The starting design was a nanobody of 120 residues, directed against protein N-terminal glutamine amidohydrolase from Reduviidae. Its structures and all the outcomes below are computed predictions, plausible but never measured.

Target sequence: MYKTNTLKIKREHCTYTPCYCEENVWKLCEKIKDSDSDLLENCYVIFVSNDAKQVPIWFQRSGHISRDNLCIWDYHVFLILKDPKETKVYDFDTVLEFPVTFNNYVKQAIKPEYNEHYERLFRVISADIFLSTFASDRSHMRKPDGSYTSDPPFYAPISSKDSTNNIQEFISMNSKIGYGEVMNLKKFCQYFLPNQLD

Starting nanobody: DVQLVESGGGLVQAGGSLGLSCAASGTISSNGEMGWYRQAPGKQREMVATSFVGLPDYYADSAKGRFTISRDNAKNTVYLQMNSLKPEDTAVYYCNYYPSGSRYEAGDYWGQGTQVTVSS

Predicted complex (target, then binder):
Amino acid sequence: MYKTNTLKIKREHCTYTPCYCEENVWKLCEKIKDSDSDLLENCYVIFVSNDAKQVPIWFQRSGHISRDNLCIWDYHVFLILKDPKETKVYDFDTVLEFPVTFNNYVKQAIKPEYNEHYERLFRVISADIFLSTFASDRSHMRKPDGSYTSDPPFYAPISSKDSTNNIQEFISMNSKIGYGEVMNLKKFCQYFLPNQLD
Amino acid sequence: DVQLVESGGGLVQAGGSLGLSCAASGTISSNGEMGWYRQAPGKQREMVATSFVGLPDYYADSAKGRFTISRDNAKNTVYLQMNSLKPEDTAVYYCNYYPSGSRYEAGDYWGQGTQVTVSS
């Protein structure tokens, strides 16, 4: 009997800070390296954004109830565990399952493209590269008076060997800069779904 | 800061029609959601209809086919045309503005409400 891969990590034991989705996923990657290390090579970190910094994602806990919890993010970050039979999505902000199947996440939370303004682009980064390269000094969350728009995580800002702040290279959907590969929805689905129909 | 002012409420006989309007003042996002909610005595507030620029309008099942939401972005105003009114539509109707969900903006905005009473 074929079994699909699932992380041993439970949602309630993960670090979560509202509005710091990139850091929540970074901490998840750190836990995977420690407790599910054989699966880390199958994990990808996804930044979803666009030129307008307005990407609709449904079934989000902070989303408006009127439209199936629709949230318009400037960017959002989640993790994918790729599997030949059943790829799974780990989105801390979803009101769907944790994990939810990739097919269900795309069908319900992402939905087909509606118009060019709301087009979603996906930066797809291997989890080990994200864990080793990502850094944020949280300056993008600071108001002019120095306070934060949302309370930051209790832990120190994430830094890497080569950077103290490169988050904008991950949020950007310019394919000529940053790590990983930028995909439109069609290519994104083709990359993660091709074996689920077999 | 955003202020929402509803108008058009009142008393109407069953089977009749009523138009509501809500004007938003202050700075609002062109991609924000505007809509109508209602609360009947002893009940929880419920969505009636919402309009989001660039996306389809949304209606509660109880409103479909009878109510029509429309939006004038130049005036920052949302309208609710209510036809074939029933006594069950009696409620305080609230205008709601939800700015695009952003890590930089908090919460949504509500008007003070306008009473709609449908008599038999």

Residues are numbered sequentially along each chain, not by an antibody scheme. In the modelled complex, CDR1 met the target's Gln54, His64, Ser66 and Arg67, with binder Glu33 forming a salt bridge to Arg67. CDR2 also held Arg67 and lay against target Leu70, Ile72, Tyr114 and Tyr118. CDR3 stretched from target Ser62 to Asp74, Met141 and Thr149. Each candidate was made from the best design so far, the incumbent, and compared with it.

The binder bearing Leu55Asn + Tyr98Glu + Tyr104Phe was predicted to engage the target much less tightly than the incumbent, which was kept. Binder Leu55 had rested on target Tyr114 and Tyr118, Tyr98 had lain against target His64 and hydrogen-bonded to the Ser62 backbone, and Tyr104 had bonded to target Asp74. The candidate could not be placed reliably. Putting polar groups against aromatic rings while removing a hydroxyl may have weakened several footholds at once.

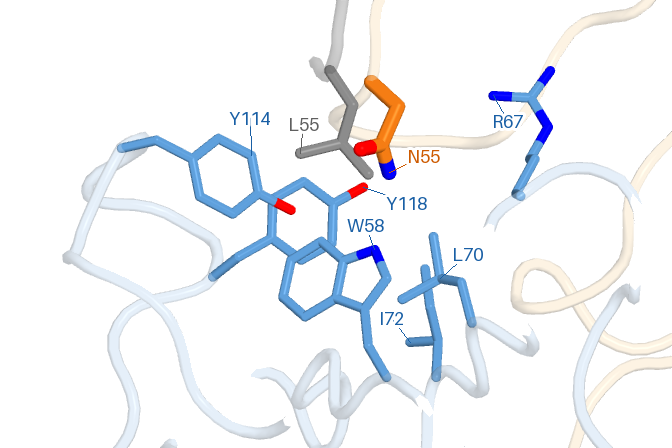
Leu55Asn near target Tyr114 and Tyr118, with the old side chain gray, the new one orange and target residues blue. In every panel, a dashed line is a polar contact in that particular model; the text counts only contacts that most of the models share.

The Glu33Ile + Glu105Pro variant looked like a better binder in the model and became the incumbent. Binder Glu33 had bonded to target His64, Ser66 and Arg67, whereas isoleucine simply packed against His64. In CDR3, Pro105 met target Cys19 and Ser150, where glutamate had made no lasting contact. The binder shifted, and its Asn31 gained hydrogen bonds to the target backbone. The salt bridge was evidently dispensable, perhaps because charged groups pay heavily for shedding water.

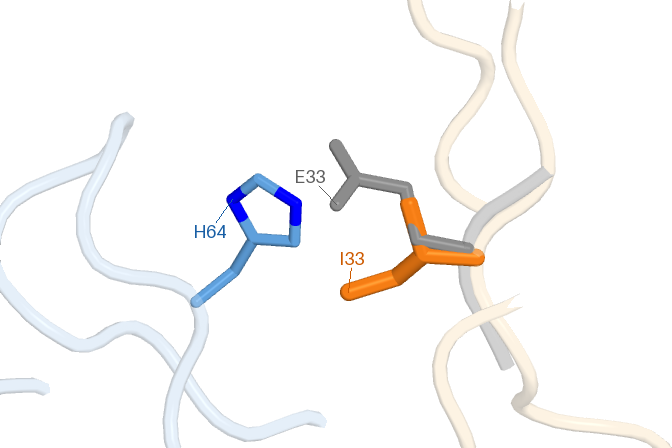
Glu33Ile beside target His64, with the old binder overlaid on the new pose.

In terms of predicted binding, Leu55Asn + Tyr98Ser + Gly101Met was a large step backward and was discarded. Binder Leu55 and Gly101 had only grazed the target, but Tyr98 had lain against target Gly63 and His64 and bonded to the backbone of Ser62 and Gly63. No dependable pose emerged. Serine was probably too short to substitute for tyrosine, and methionine may have crowded the target near Asp74.

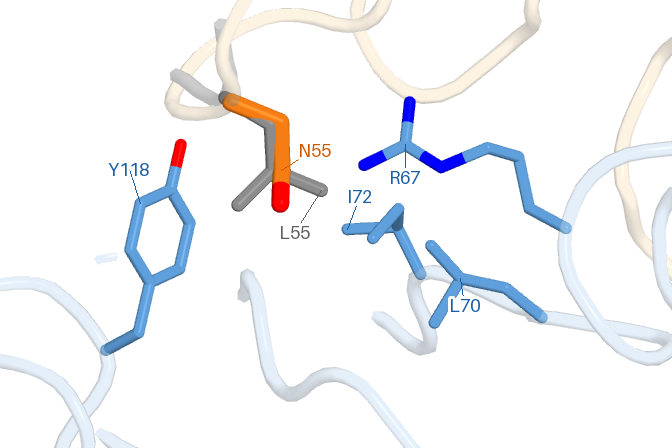
Leu55Asn overlaid on the earlier pose, near target Arg67, Leu70, Ile72 and Tyr118.

Asn31Gln + Val53Tyr + Tyr104Gln was computed to be unfavorable, and the incumbent stood. Binder Asn31 had hydrogen-bonded to target Gln54 and the backbone of Lys53 and Ile72. The longer glutamine gave up these bonds for one to target Tyr118. Binder position 53 kept its backbone bond to Tyr118, while Gln104 lost the packing on target Thr149. The pose also moved, obscuring which loss mattered.

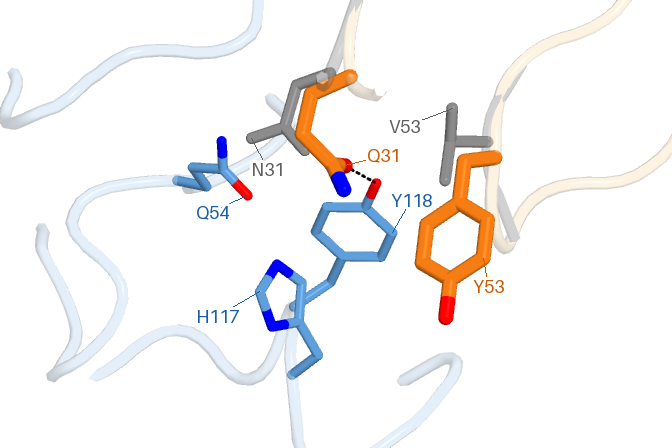
Asn31Gln and Val53Tyr near target Gln54, His117 and Tyr118, with the old binder overlaid on the new pose.

With Asn31Val + Phe52Leu + Tyr104Gly introduced, predicted binding stayed about the same, so the candidate was not adopted. Binder Val31 packed against target Gln54 and Ile72 without asparagine's hydrogen bonds. Leu52 touched target Ile72 in place of His64, Arg67 and Leu70, and Gly104 left target Thr149. Neither the amide nor the two rings appeared essential, although new bonds from binder Thr50 to target Arg67 may have offset their loss.

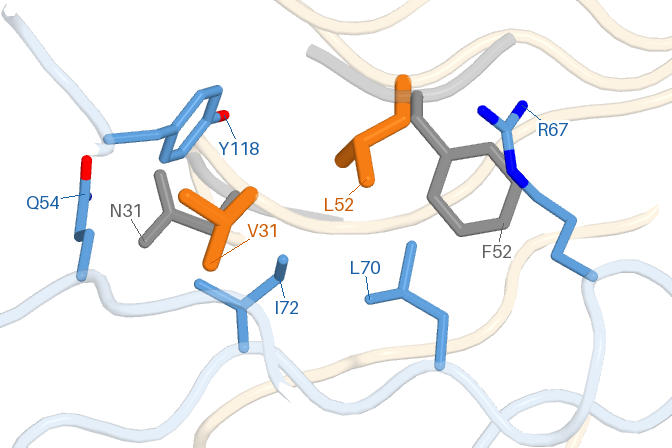
Asn31Val and Phe52Leu near target Gln54, Arg67 and Ile72, with the old binder overlaid on the new pose.

The binder bearing Ser100Thr + Gly101Ser + Arg103Tyr was predicted to engage the target more tightly and took over as incumbent. Binder Thr100 kept serine's hydrogen bond to the target's Ile72 backbone and added packing on Cys71. Ser101 offered target Asp74 a hydroxyl that glycine lacked. Arg103 had touched target Met141 and bonded to the His140 backbone, whereas tyrosine lay against Asp74, Tyr75, His140 and Met141. Each replacement plausibly improved the fit of CDR3, but their shares could not be separated.

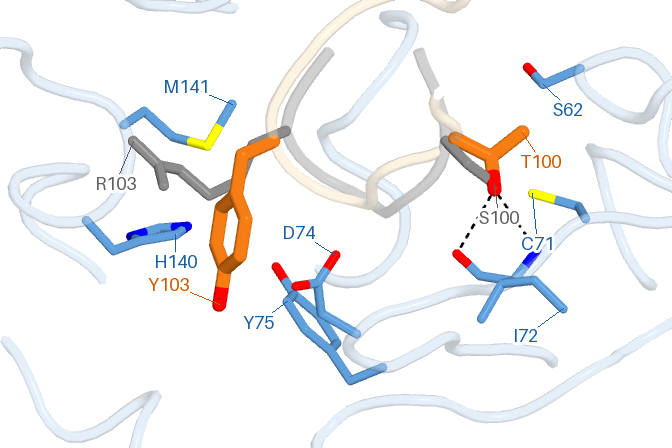
Arg103Tyr and Ser100Thr among target Cys71, Ile72, Asp74, Tyr75, His140 and Met141.

The Phe52Leu + Leu55Phe + Tyr58Val variant looked like a better binder in the model, and all three replacements were carried forward. Binder Leu55 had reached only target Tyr114 and Tyr118. Phenylalanine also reached target Pro56, Trp58, Leu70 and Ile72, suggesting that a ring filled this hydrophobic pocket more completely. Binder Leu52 kept the contact with target Ile72 and exchanged Tyr118 for Arg67, while Val58 touched Arg67 as tyrosine had.

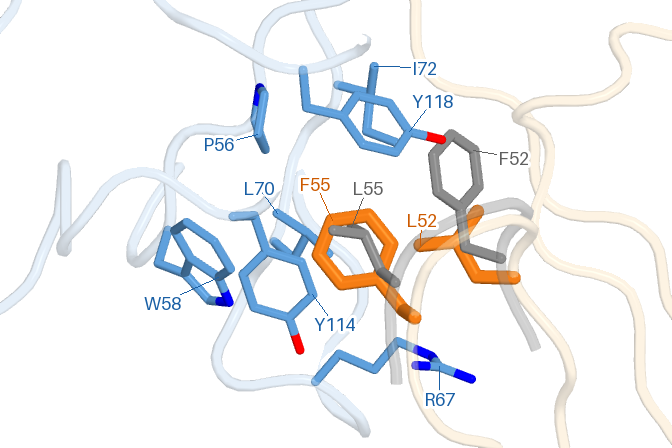
Leu55Phe and Phe52Leu among target Pro56, Trp58, Arg67, Leu70, Ile72, Tyr114 and Tyr118.

For predicted binding, Leu52Val + Tyr98Phe + Tyr104Asp was a major setback, leaving the incumbent in place. Binder Phe98 still lay against target Gly63 and His64 but had no hydroxyl for the Ser62 backbone. The shorter Val52 no longer reached target Ile72, and Asp104 lost target Thr149. The missing hydroxyl was a reasonable suspect, as was the new negative charge in a loop that faced the target's Asp74.

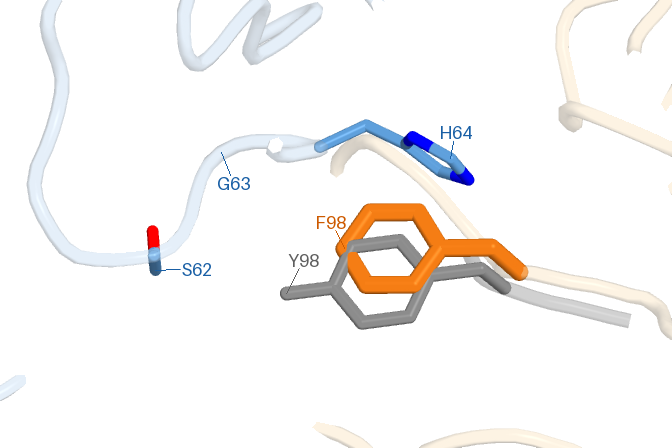
Tyr98Phe beside target Ser62, Gly63 and His64.

Asn31Val + Val53Asn + Tyr104Ala had a favorable computed effect and gave a new incumbent. Binder Val31 surrendered asparagine's hydrogen bond to target Gln54 but extended its packing from Gln54 and Ile72 to Tyr118, nonpolar company that plausibly suited it. Asn53 preserved the backbone bond to target Tyr118, and Ala104 touched target Thr149 without needing a ring. Valine at position 31 had earlier appeared in a neutral candidate, so it could not be credited alone.

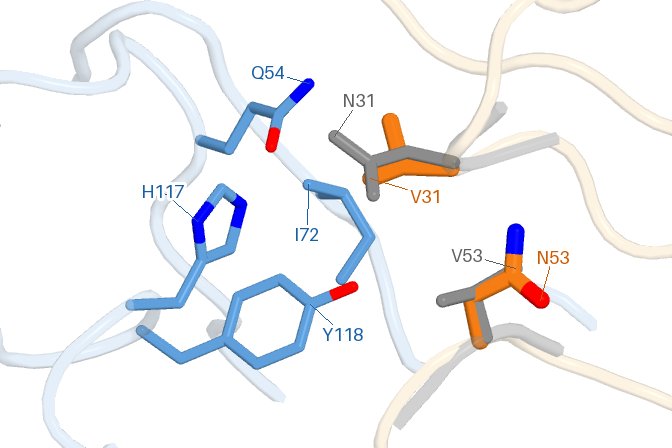
Asn31Val and Val53Asn near target Gln54, Ile72, His117 and Tyr118.

Introducing Asn53Thr + Phe55Tyr + Pro105Gly weakened predicted binding sharply, and the candidate was dropped. Binder Thr53 retained the backbone bond to target Tyr118, but Tyr55 lost target Pro56 and Leu70, perhaps because its hydroxyl was poorly accommodated in the nonpolar pocket. Gly105 lost proline's contact with target Cys19 and probably made CDR3 more flexible. Binder Thr100 also let go of the target's Ile72 backbone.

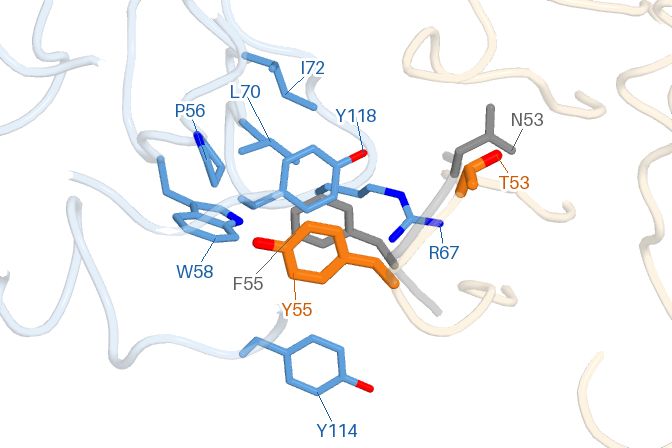
Phe55Tyr and Asn53Thr near target Pro56, Trp58, Leu70, Tyr114 and Tyr118.

The binder bearing Ile33Tyr + Leu52Met + Gly54Asn was expected to engage the target less tightly than the incumbent and was set aside. Binder Tyr33 kept target His64, added Arg67 and bonded to the Leu70 backbone. Met52 moved from target Arg67 to Leu70 and Ile72, and Asn54 packed on target Tyr118, which glycine had only brushed. These richer contacts did not explain the decline, though replacing glycine can strain a turn.

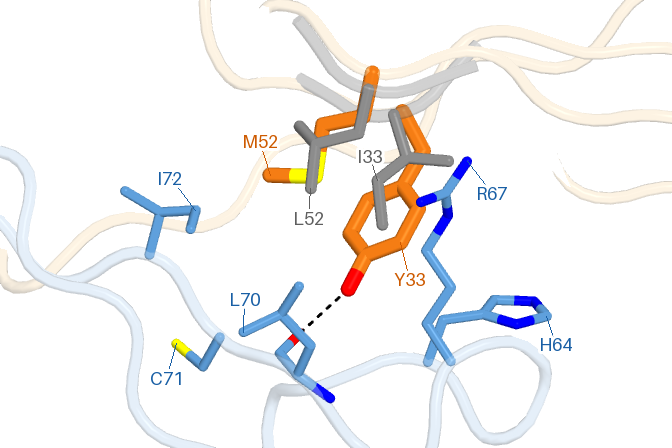
Ile33Tyr and Leu52Met near target His64, Arg67, Leu70 and Ile72.

The Thr50Ile + Tyr98Gly variant looked like a far worse binder in the model and was rejected. Binder Thr50 had hydrogen-bonded to target Arg67 through both backbone and side chain, and Tyr98 had linked target Ser62 and His64. The model found no convincing placement for the candidate. Isoleucine lacked threonine's hydroxyl and glycine had no side chain, so two holds on the same target loop were probably weakened together.

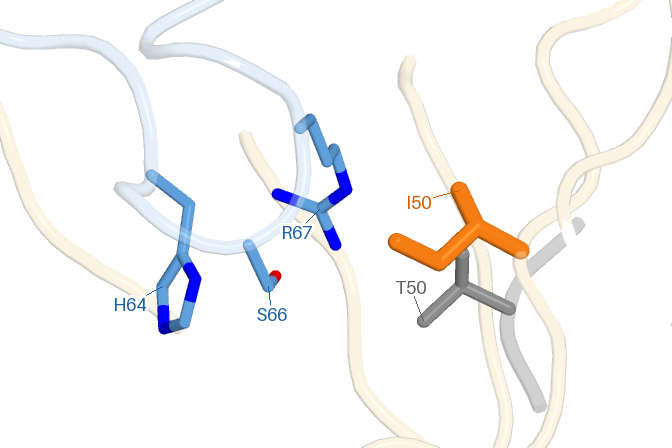
Thr50Ile near target His64, Ser66 and Arg67.

In terms of predicted binding, Ile33Val + Thr100Val + Tyr103Ile fell far behind the incumbent. Binder Val33 still touched target His64. Val100 lost target Cys71 and the hydroxyl bond to the Ile72 backbone, though it packed on Ile72 and bonded to it through its own backbone. Ile103 made only glancing contact with target Cys19 and Met141, and binder Ser101 lost its bond to target Asp74. A short, branched side chain seemed a poor substitute for the broad ring at position 103.

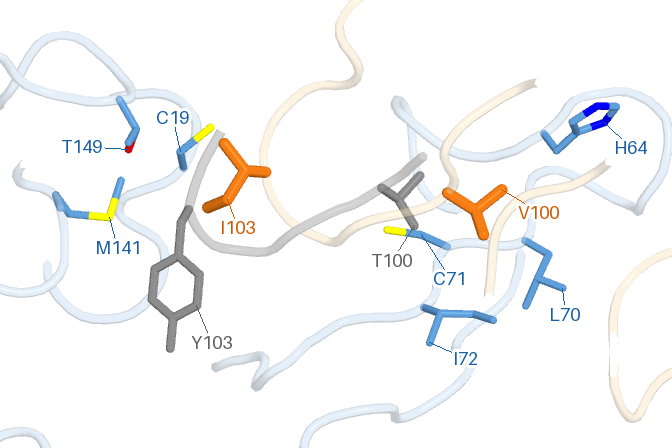
Tyr103Ile and Thr100Val near target Cys19, Cys71, Ile72 and Met141.

Asn53Thr + Phe55Leu was computed to be strongly unfavorable and was not kept. Binder Thr53 again preserved the backbone bond to target Tyr118, while Leu55 retained target Tyr114 and Tyr118 but lost Pro56, Trp58 and Leu70. An underfilled pocket was the natural inference. However, Asn53Thr had also accompanied Phe55Tyr, and both candidates lost the bond from binder Thr100 to target Ile72, so the threonine at position 53 might have shared responsibility.

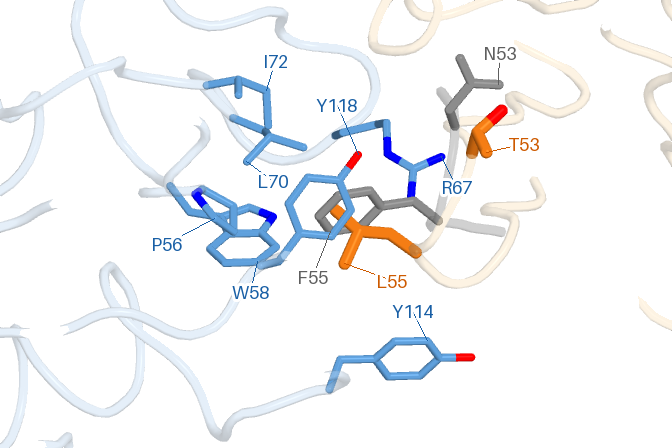
Phe55Leu and Asn53Thr near target Pro56, Trp58, Leu70, Tyr114 and Tyr118.

When Ile33Leu + Asp57Thr + Tyr103Phe was introduced, predicted binding weakened greatly, and the incumbent remained. Binder Leu33 added target Arg67 to its contact with His64, and position 57 stayed at the margin of the interface. Phe103 merely skimmed target Asp74, losing tyrosine's packing on Tyr75, His140 and Met141 and its backbone bond to Thr149. The hydroxyl may have helped seat the ring, although the contacts did not show how.

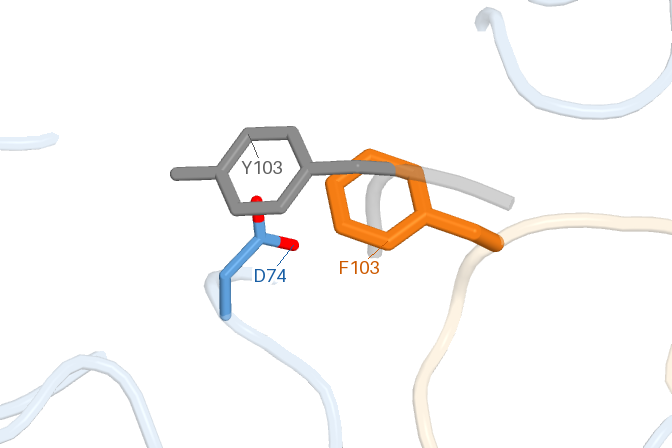
Tyr103Phe beside target Asp74, with the old binder overlaid on the new pose.

The binder bearing Phe55Val + Tyr103Arg + Ala106Ser was predicted to hold the target far less tightly and was discarded. Binder Val55 reached only target Tyr114 and Tyr118. Arg103 formed a salt bridge with target Asp74 and kept His140, Met141 and Thr149, but lost Tyr75. Ser106 bonded to the target's Ser62 backbone, which alanine had scarcely touched. The new polar interactions apparently could not repay the loss of aromatic packing.

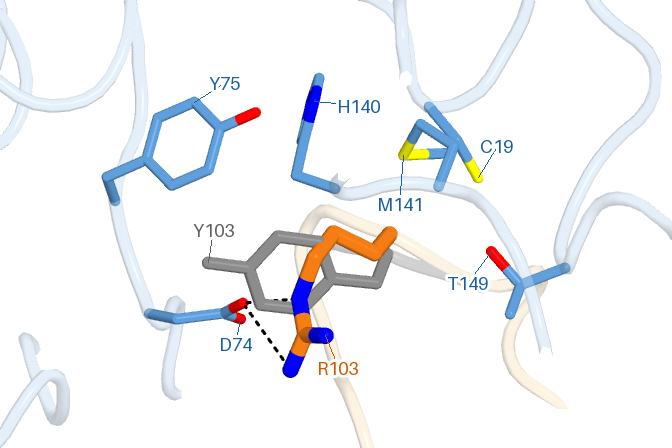
Tyr103Arg near target Asp74, Tyr75, His140, Met141 and Thr149.

The Ile33Phe + Ser101Thr + Ser102Thr variant looked like neither a better nor a worse binder in the model, so the incumbent was retained. Binder Phe33 spread from target His64 onto Arg67 and Leu70 without evident benefit. Thr101 kept serine's hydrogen bond to target Asp74, and Thr102 kept the bonds and packing with Asp74 and Tyr75. These positions seemed to tolerate an extra methyl group with the hydroxyl preserved.

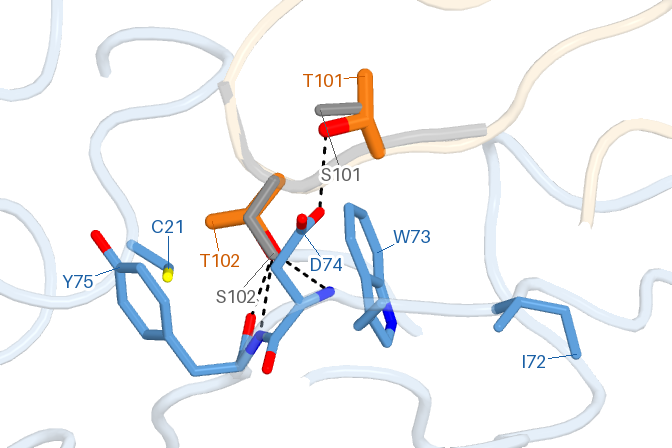
Ser102Thr and Ser101Thr near target Asp74 and Tyr75.

The best design overall was therefore the incumbent established by Asn31Val + Val53Asn + Tyr104Ala. It also carried Glu33Ile + Glu105Pro, Ser100Thr + Gly101Ser + Arg103Tyr and Phe52Leu + Leu55Phe + Tyr58Val. Its interface was modelled with confidence, and it was predicted to bind far better than the starting design.

Final nanobody: DVQLVESGGGLVQAGGSLGLSCAASGTISSVGIMGWYRQAPGKQREMVATSLNGFPDVYADSAKGRFTISRDNAKNTVYLQMNSLKPEDTAVYYCNYYPTSSYAPAGDYWGQGTQVTVSS

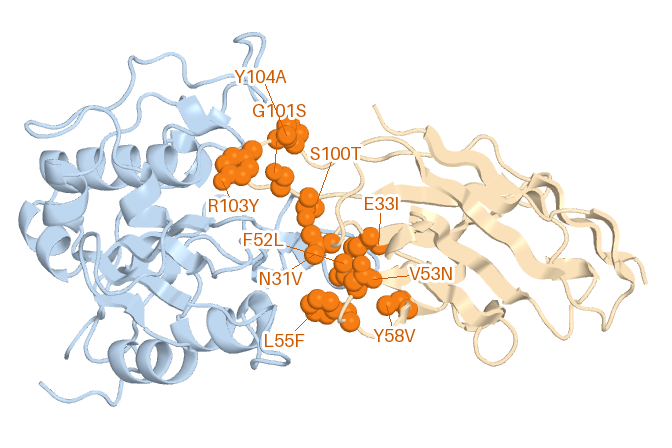
The whole final complex, with the target pale blue, the binder pale orange and side chains that differ from the start as orange spheres.

Although no replacement was tested alone, the predictions favored three aromatic anchors on the binder. Phe55 filled the pocket formed by target Pro56, Trp58, Leu70, Tyr114 and Tyr118. Tyr98 lay on target His64 and bonded to the Ser62 backbone, and Tyr103 covered target Asp74, Tyr75, His140 and Met141. Around these anchors they favored small hydroxyl-bearing residues, with Thr50 facing target Arg67, Thr100 facing the Ile72 backbone, and serine or threonine at positions 101 and 102 facing Asp74. Compact nonpolar side chains suited binder positions 31, 33, 52, 58 and 104, as did proline at 105.

The predictions argued against shrinking any anchor, adding a hydroxyl at binder position 55, or removing one at 98 or 103. Salt bridges and extra contacts at the edges brought no dependable reward. In the model, this target was best served by well-fitted rings supported by short, neutral hydrogen-bonding side chains.